# Minibinder variants against a bacterial DUF6036 protein

The target is a bacterial DUF6036 domain-containing protein.

Target sequence: MLSRDFVEFIELLNSNSVRYLVVGGYAVAFHGHPRYTKDLDVWVQRSPDNAQNLLKALETFGFGSVDITEEDFLKENYVIQLGYPPNRIDLLTSIKGVDFDTCYASKIQADVSGIPIDFIDIDSLKKNKLASGRPQDIADVENLE

Starting binder sequence: QRSRMADPPPGTYLFVFIIRVDDDGRQSIIRAALVPPPDYDGDPALRRRAERALDARAREIAARPQ

Predicted complex (target, then binder):
């Protein structure tokens, strides 16, 4: 079950037509291996239209007064980290081993905590975890088999 | 209206970090900011505590391996 803050953020992404995929620990949990995870990891498409929609969502969420720009969402290998533990949201402009448009075409949409959420599919998640290669990532792949 | 995350517990602050991750997973902070809590401008002690918390968090991020 997602926290209230995470649900509200995802609702804003949806209502602003943001293209995103939930990845990381919540995606692992969704695909059948629940484990404790604090952060919400959201992979976002790098495109001008999506960056503009993201900025609108962030303004409504309360981040309109901070220096987050369209350009921050157009560069590879950026993380825009919002919040405080345990309510941290990481917006990722790229992840290892996979292409956004390919994964988005294969996304799994599911109702979680009363809202539709777009998740990375299990095969793409495994590719990402294997390319990342950390001990937790390898463990996640093994547990999803 | 304030952020939906804008109801943090007392003594907790809402931060934004823009971070670049290199090929080796090393993190570099590009920008860091605090979302001002209510009465921030009228409470110097609150401002000082919030700025110290931001600096502490920035150091934590800069020290983390990927």
């Amino acid at each position: 079950m997602l926290s209230r803050d995470f649900v509200e953020f995802i609702e804003l992404l949806n209502s602003n037509s943001v293209r995103y995929l939930v990845v990381g620990g919540y995606a692992v949990a969704f695909h059948g291996h629940p484990r404790y995870t604090k952060d919400l990891d959201v992979w976002v498409q790098r495109s001008p239209d999506n960056a503009q929609n993201l900025l609108k969502a962030l303004e409504t969420f309360g981040f309109g007064s901070v220096d987050i720009t369209e350009e921050d969402f157009l560069k590879e290998n950026y993380v825009i980290q919002l919040g405080y533990p345990p309510n941290r949201i990481d917006l990722l402009t790229s992840i290892k081993g996979v292409d956004f448009d390919t994964c988005y075409a294969s996304k799994i949409q599911a109702d979680v905590s009363g809202i539709p959420i777009d998740f990375i599919d299990i095969d793409s998640l495994k590719k990402n975890k294997l390319a990342s290669g950390r001990p937790q990532d390898i463990a996640d792949v093994e547990n999803l088999e | 209206q304030r952020s939906r995350m804008a109801d943090p517990p007392p003594g907790t602050y809402l931060f934004v970090f823009i971070i670049r991750v290199d090929d080796d997973g090393r993190q570099s902070i590009i920008r860091a900011a605090l979302v001002p809590p209510p009465d921030y401008d009228g409470d110097p002690a609150l401002r000082r505590r919030a700025e110290r918390a931001l600096d502490a968090r920035a150091r934590e991020i800069a020290a983390r391996p990927q």

All structures and outcomes here are computed predictions, untested by experiment.

## Step 1: R4L+M5I

In silico, R4L+M5I should not alter affinity for the target. In the binder's N-terminal loop, L4 gives up the arginine's contact with target E8 and settles against target D5, F61 and Y84. Meanwhile I5 keeps only F61 from the methionine's broad contact with target D5, F61, F63, G83, N87 and I89. Gains and losses may cancel, and the starting design remains the parent sequence.

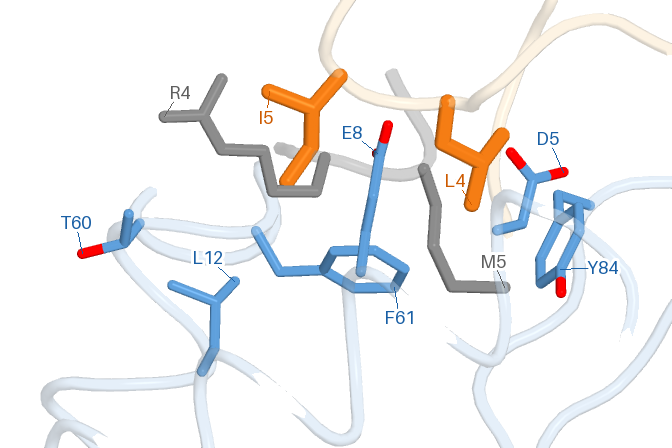
R4L+M5I near target D5, E8, F61 and Y84, with the old binder laid onto the new pose, old side chains gray, new ones orange and target residues blue. Dashes in these pictures mark polar contacts in a single prediction; some don't hold up in repeat predictions, and the text doesn't count them.

## Step 2: F17I

The predicted grip of the F17I variant neither tightens nor loosens. Position 17 lies in the binder's first strand and pairs with target Q81 through the backbone. Isoleucine keeps that hydrogen bond, which probably explains why the ring is dispensable. The mutation is not kept.

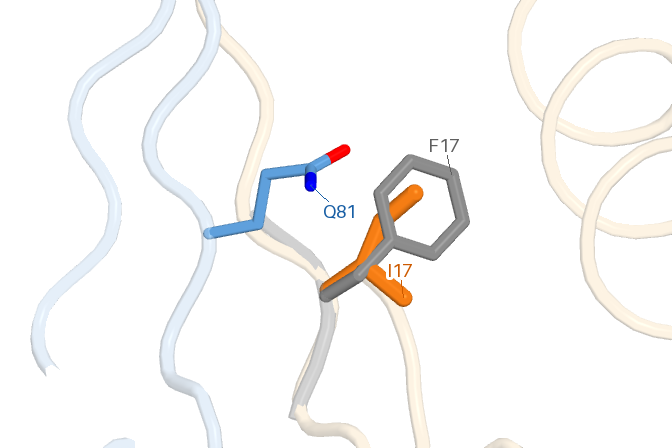
F17I beside target Q81.

## Step 3: R4Y

Against the parent sequence, R4Y likely ties on predicted binding. Binder residue 4 leaves target E8, lies against target Y84 and makes a backbone hydrogen bond with target D5. However, Y84 loses binder P8 and P9, so it seems merely to exchange partners. The binder keeps R4.

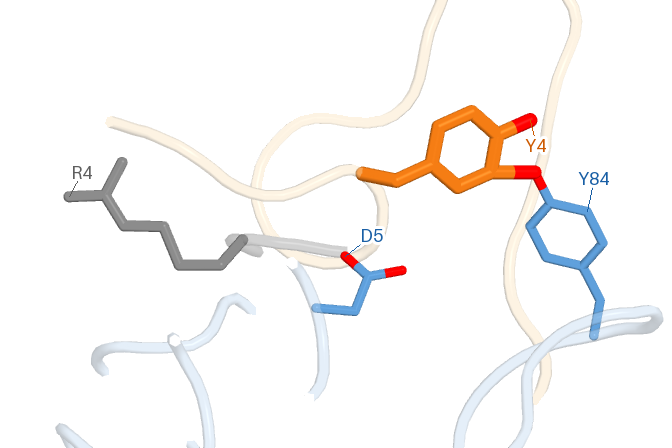
R4Y with target D5 and Y84, the old binder superposed on the new pose.

## Step 4: S3L

Computed affinity should be about the same with S3L. The binder's loop serine hydrogen-bonds to the backbone of target F61, whereas leucine makes a nonpolar contact with that residue. The trade appears even, and the parent sequence stands.

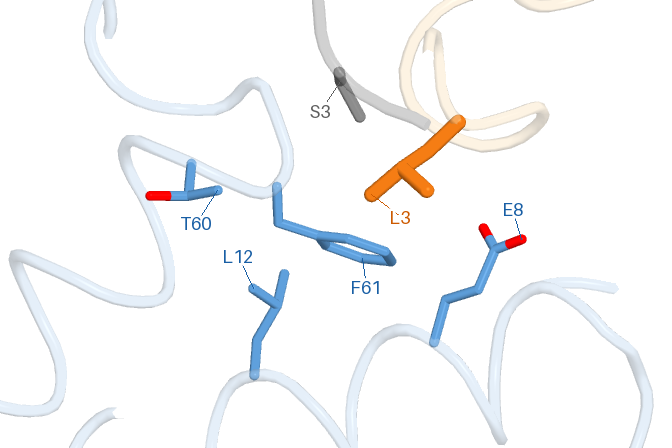
S3L near target E8, L12, T60 and F61, the old binder superposed on the new pose.

## Step 5: Q1H

The Q1H variant holds the target about as firmly as before in the model. The binder's first residue has no stable partner as glutamine, and as histidine it only grazes target E8. A new contact between binder R4 and the target's own R4 brings no evident benefit, so Q1 stays.

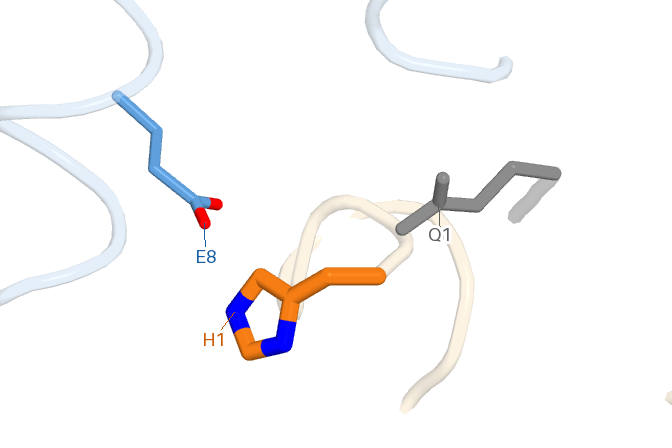
Q1H near target E8, the old binder superposed on the new pose.

## Step 6: Q66R

Against the parent sequence, Q66R is predicted to win on binding. The binder's C-terminal glutamine makes no lasting contact, but arginine forms salt bridges with target D41 and D90, rests against target V79 and adds a backbone hydrogen bond with target R134. Its long, positive side chain suits this pair of carboxylates and plausibly anchors a loose tail. At the other end, binder S3 picks up target D5 and E8. Q66R is carried forward.

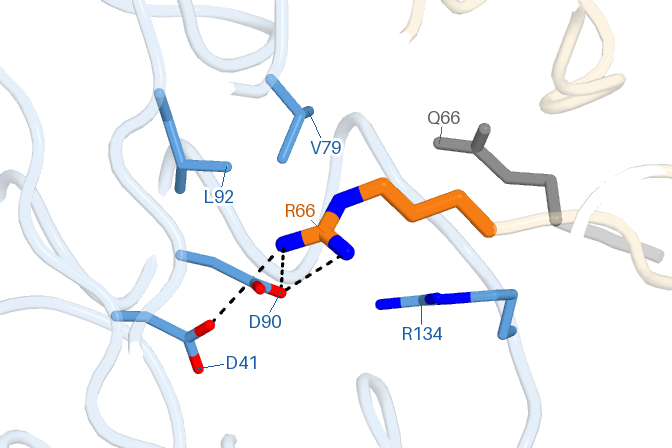
Q66R among target D41, V79, D90, L92 and R134.

## Step 7: I61Y

In silico, I61Y should sharply lower affinity for the target. The isoleucine, in the binder's helix, just brushes target Q81, and tyrosine makes fuller contact there. But binder R64 now sits near the like-charged target R88, and binder S3 loses interactions with target D5 and E8. The larger ring may shift the helix and disturb how the binder sits. The mutation is dropped.

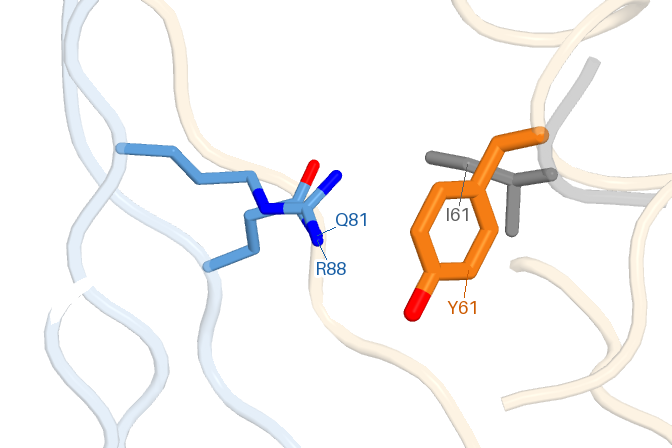
I61Y beside target Q81 and R88.

## Step 8: R31K+R57Q

The modelled grip of the R31K+R57Q variant is essentially unchanged. On the binder's second strand, K31 preserves the salt bridges to target D67 and D72 and the hydrogen bond to the D67 backbone, suggesting that either positive residue serves. In the helix, Q57 keeps a hydrogen bond to target Q81 and replaces a repulsive approach to target R88 with another. That looks favorable, but the binder's N-terminal loop also loses contacts with target D5. Neither mutation is retained.

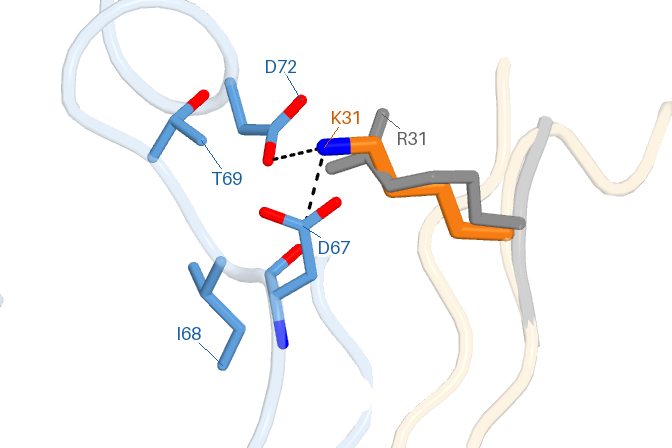
R31K with target D67, I68, T69 and D72.

## Step 9: R4V+R31D

Against the parent sequence, R4V+R31D likely loses heavily on predicted binding. The variant cannot be placed reliably on the target, so its contacts are unknown. In the parent sequence, binder R4 touches target D5 and Y84, while binder R31 bridges target D67 and D72. Putting a carboxylate beside those two acids is the natural suspect, especially as position 4 tolerates other replacements, but R31D is not tested alone. Both mutations are discarded.

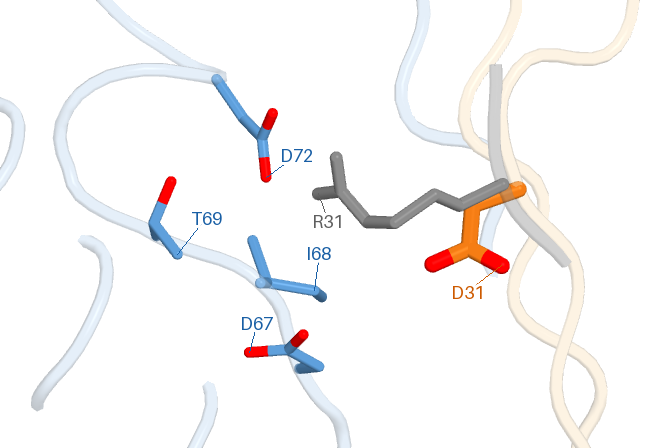
R31D with target D67, I68, T69 and D72.

## Step 10: A6R+R57Q

A6R+R57Q should leave computed affinity where it is. Binder loop residue 6 trades the alanine's contact with target F61 for one with target E8. Binder Q57 again hydrogen-bonds to target Q81 and R88, and binder E60 gains a salt bridge to R88. The contacts do not explain why these better matched charges bring no gain, and the parent sequence is unchanged.

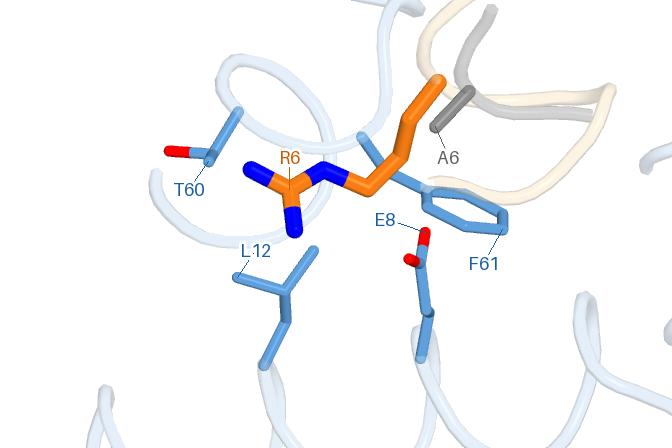
A6R near target E8, L12, T60 and F61.

## Step 11: I61H

The predicted grip of the I61H variant loosens greatly. Like isoleucine, histidine only skims target Q81, so the local contacts say little, although binder S3 again loses interactions with target D5 and E8. With both tyrosine and histidine costly, a reasonable inference is that the binder needs a branched aliphatic side chain here to seat its helix. I61 stays.

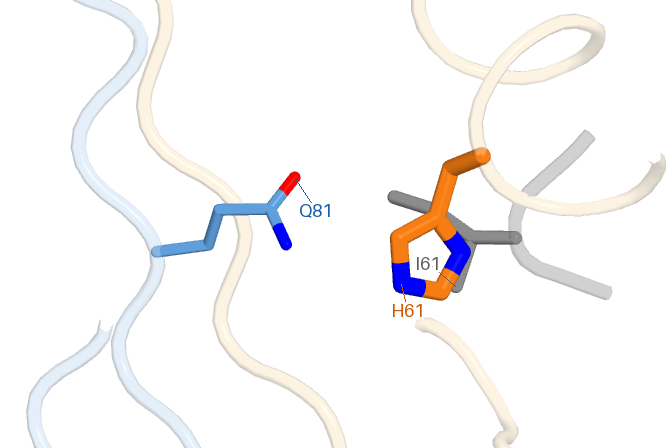
I61H beside target Q81.

## Step 12: M5W+A32P

M5W+A32P is expected to tie with the parent sequence on binding. Tryptophan keeps the methionine's current partners, target D5, F61, Y84 and I89, and extends to target F63, L82, G83, N87 and R88. Binder position 32 has no regular target partner either way, but proline lacks an amide hydrogen and may distort the second strand, where neighboring R31 stops packing against target D67. One mutation could be masking the other, and neither is kept.

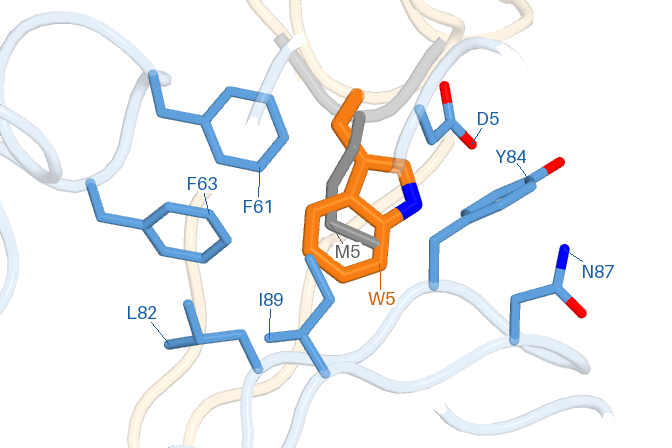
M5W among target D5, F61, F63, L82, Y84, N87 and I89.

## Step 13: R2H+F15L

In silico, R2H+F15L should make little difference to affinity. Binder H2 loses the arginine's salt bridge to target E8, and binder S3 also sheds contacts, suggesting that this end of the loop contributes little. In the first strand, L15 retains the backbone hydrogen bond to target G83. The parent sequence carries on.

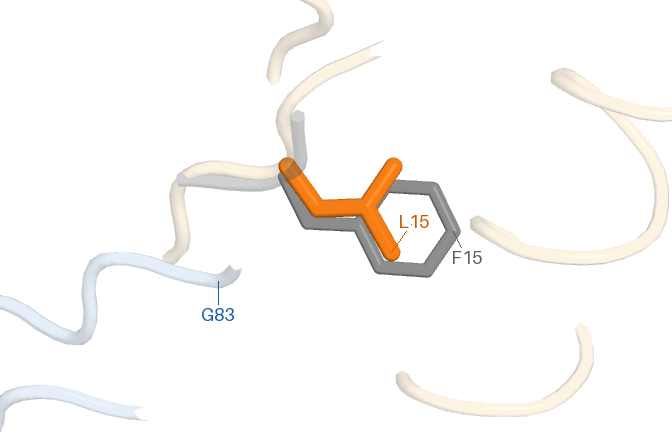
F15L beside target G83.

## Step 14: M5F+F15I

The modelled grip of the M5F+F15I variant tightens. Binder F5 keeps the methionine's packing partners and adds target F63, L82, G83 and N87, while I15 maintains the backbone pairing with target G83. A rigid aromatic ring suits the largely hydrophobic pocket around target F61 and F63, and a beta-branched residue suits a strand. Either could contribute, particularly since tryptophan reaches similar partners in a variant that only ties. Both mutations enter the parent sequence.

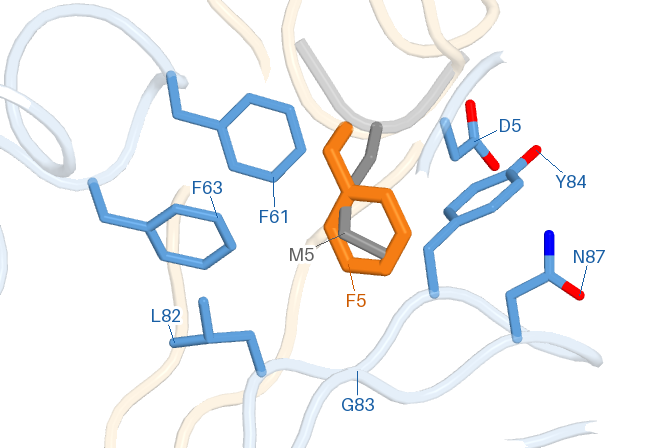
M5F among target D5, F61, F63, L82, G83, Y84 and N87.

## Step 15: Y13F+I15Q

Against the parent sequence, Y13F+I15Q likely wins on predicted binding. Binder Q15 holds the backbone bond to target G83 and adds a hydrogen bond to target R88, which an isoleucine side chain cannot make. In the preceding loop, Y13 has no persistent contact and F13 only grazes target Y84. The new polar contact is the more obvious explanation, though the two effects are not separated. Both mutations are carried forward.

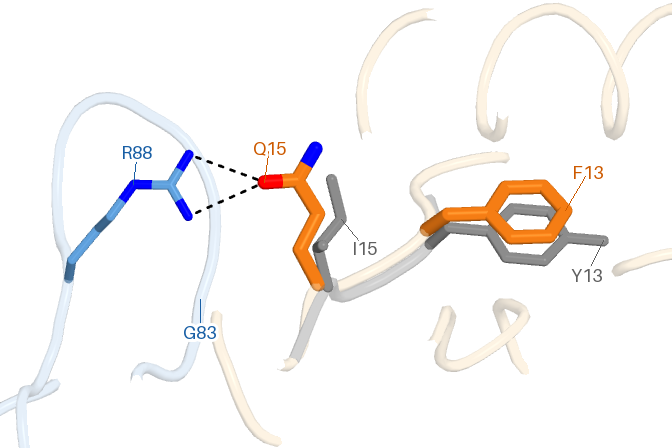
Y13F+I15Q with target G83 and R88.

## Step 16: T12I+I30V

T12I+I30V should not shift computed affinity. Binder loop residue 12 lies against target Y84 as either threonine or isoleucine. On the second strand, V30 meets target Y78 somewhat more fully than I30 does. Neither finds a new partner, and neither is adopted.

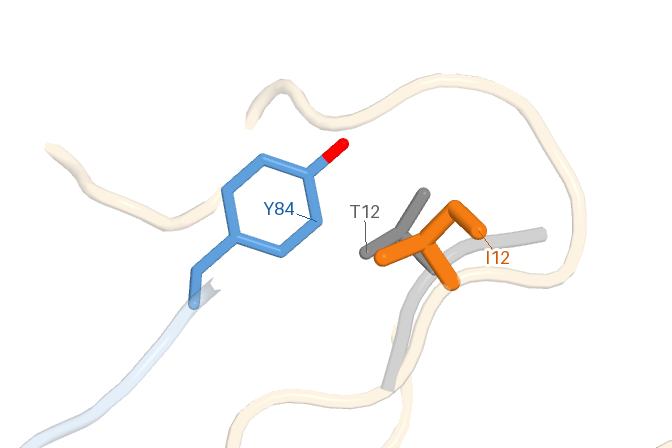
T12I beside target Y84.

## Step 17: R57L

The predicted grip of the R57L variant is neither firmer nor weaker. Leucine in the binder's helix stays against target R88 and removes the charge repulsion, but gives up the hydrogen bond to target Q81. Since both glutamine-bearing variants also tie, this position seems simply tolerant. R57 remains.

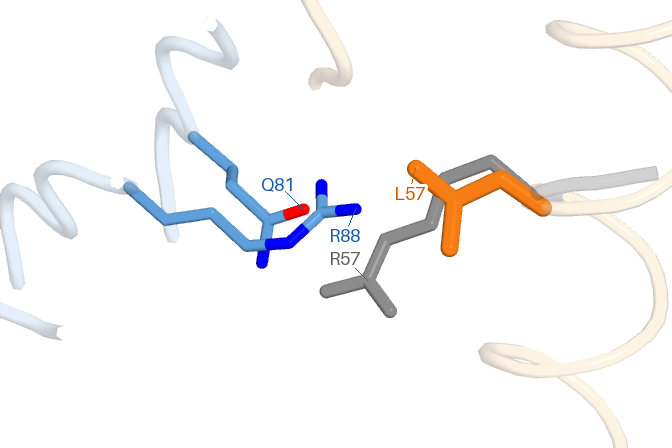
R57L with target Q81 and R88.

## Step 18: F5Y+Q15P

Against the parent sequence, F5Y+Q15P is predicted to draw level on binding. Binder Y5 fills the same pocket as phenylalanine and adds hydrogen bonds to the backbone of target L82 and N87. Binder P15 keeps the backbone bond to target G83, presumably through its carbonyl, and leans on target G83 and Y84, but loses the bond to target R88. Binder T12 and L14 also come away from Y84. The changes may offset each other, and the pair is not kept.

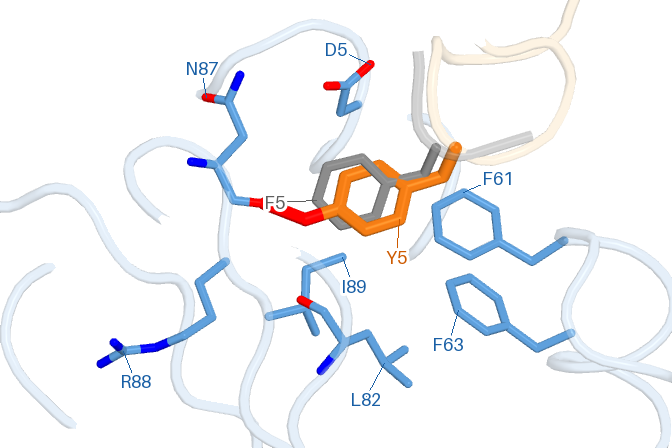
F5Y among target D5, F61, F63, L82, N87, R88 and I89.

## What the target wants from a binder

The best design comes from step 15 and differs from the start by M5F+Y13F+F15Q+Q66R. Its predicted binding is far better than the starting design's, and its interface is modelled with confidence.

Final binder sequence: QRSRFADPPPGTFLQVFIIRVDDDGRQSIIRAALVPPPDYDGDPALRRRAERALDARAREIAARPR

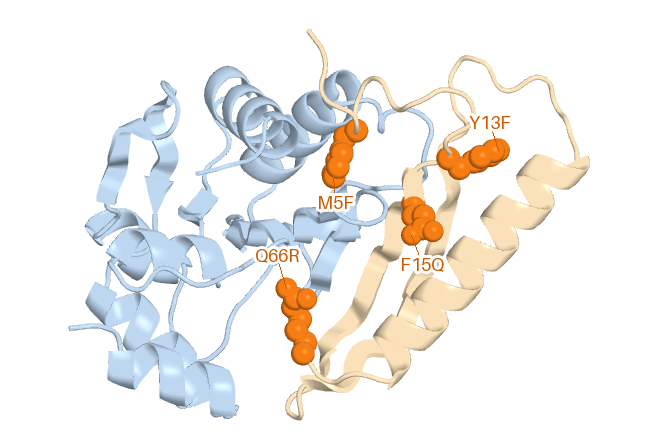
The final complex, with the target pale blue, the binder pale orange and the side chains that differ from the start as orange spheres.

The predictions favor a binder built on strand pairing, with the backbone of binder residues 15, 17, 19 and 21 bonded to target G83, Q81, V79 and N77. Alongside, the nonpolar binder residues L14, V16, I18, A33 and V35 cover a surface that includes target F63, V66, I68, I80 and L82, although none of these binder positions is varied here.

Around that core, the favored design has an aromatic ring at binder position 5 for the target's F61 and F63 pocket, and a hydrogen-bonding glutamine at 15 for target R88. Each arrives with a second mutation, so its share of the gain is inferred. The target's acidic patches appear to want positive partners: arginine or lysine at binder position 31 for D67 and D72, and arginine at 66 for D41 and D90, the only gain traced to a single mutation.

Binder positions 1 to 4, 12, 17, 30 and 57 accept substitutions with no predicted benefit. What the predictions argue against is replacing binder I61 with a ring such as tyrosine or histidine and, with less certainty about the cause, placing a negative charge at binder position 31.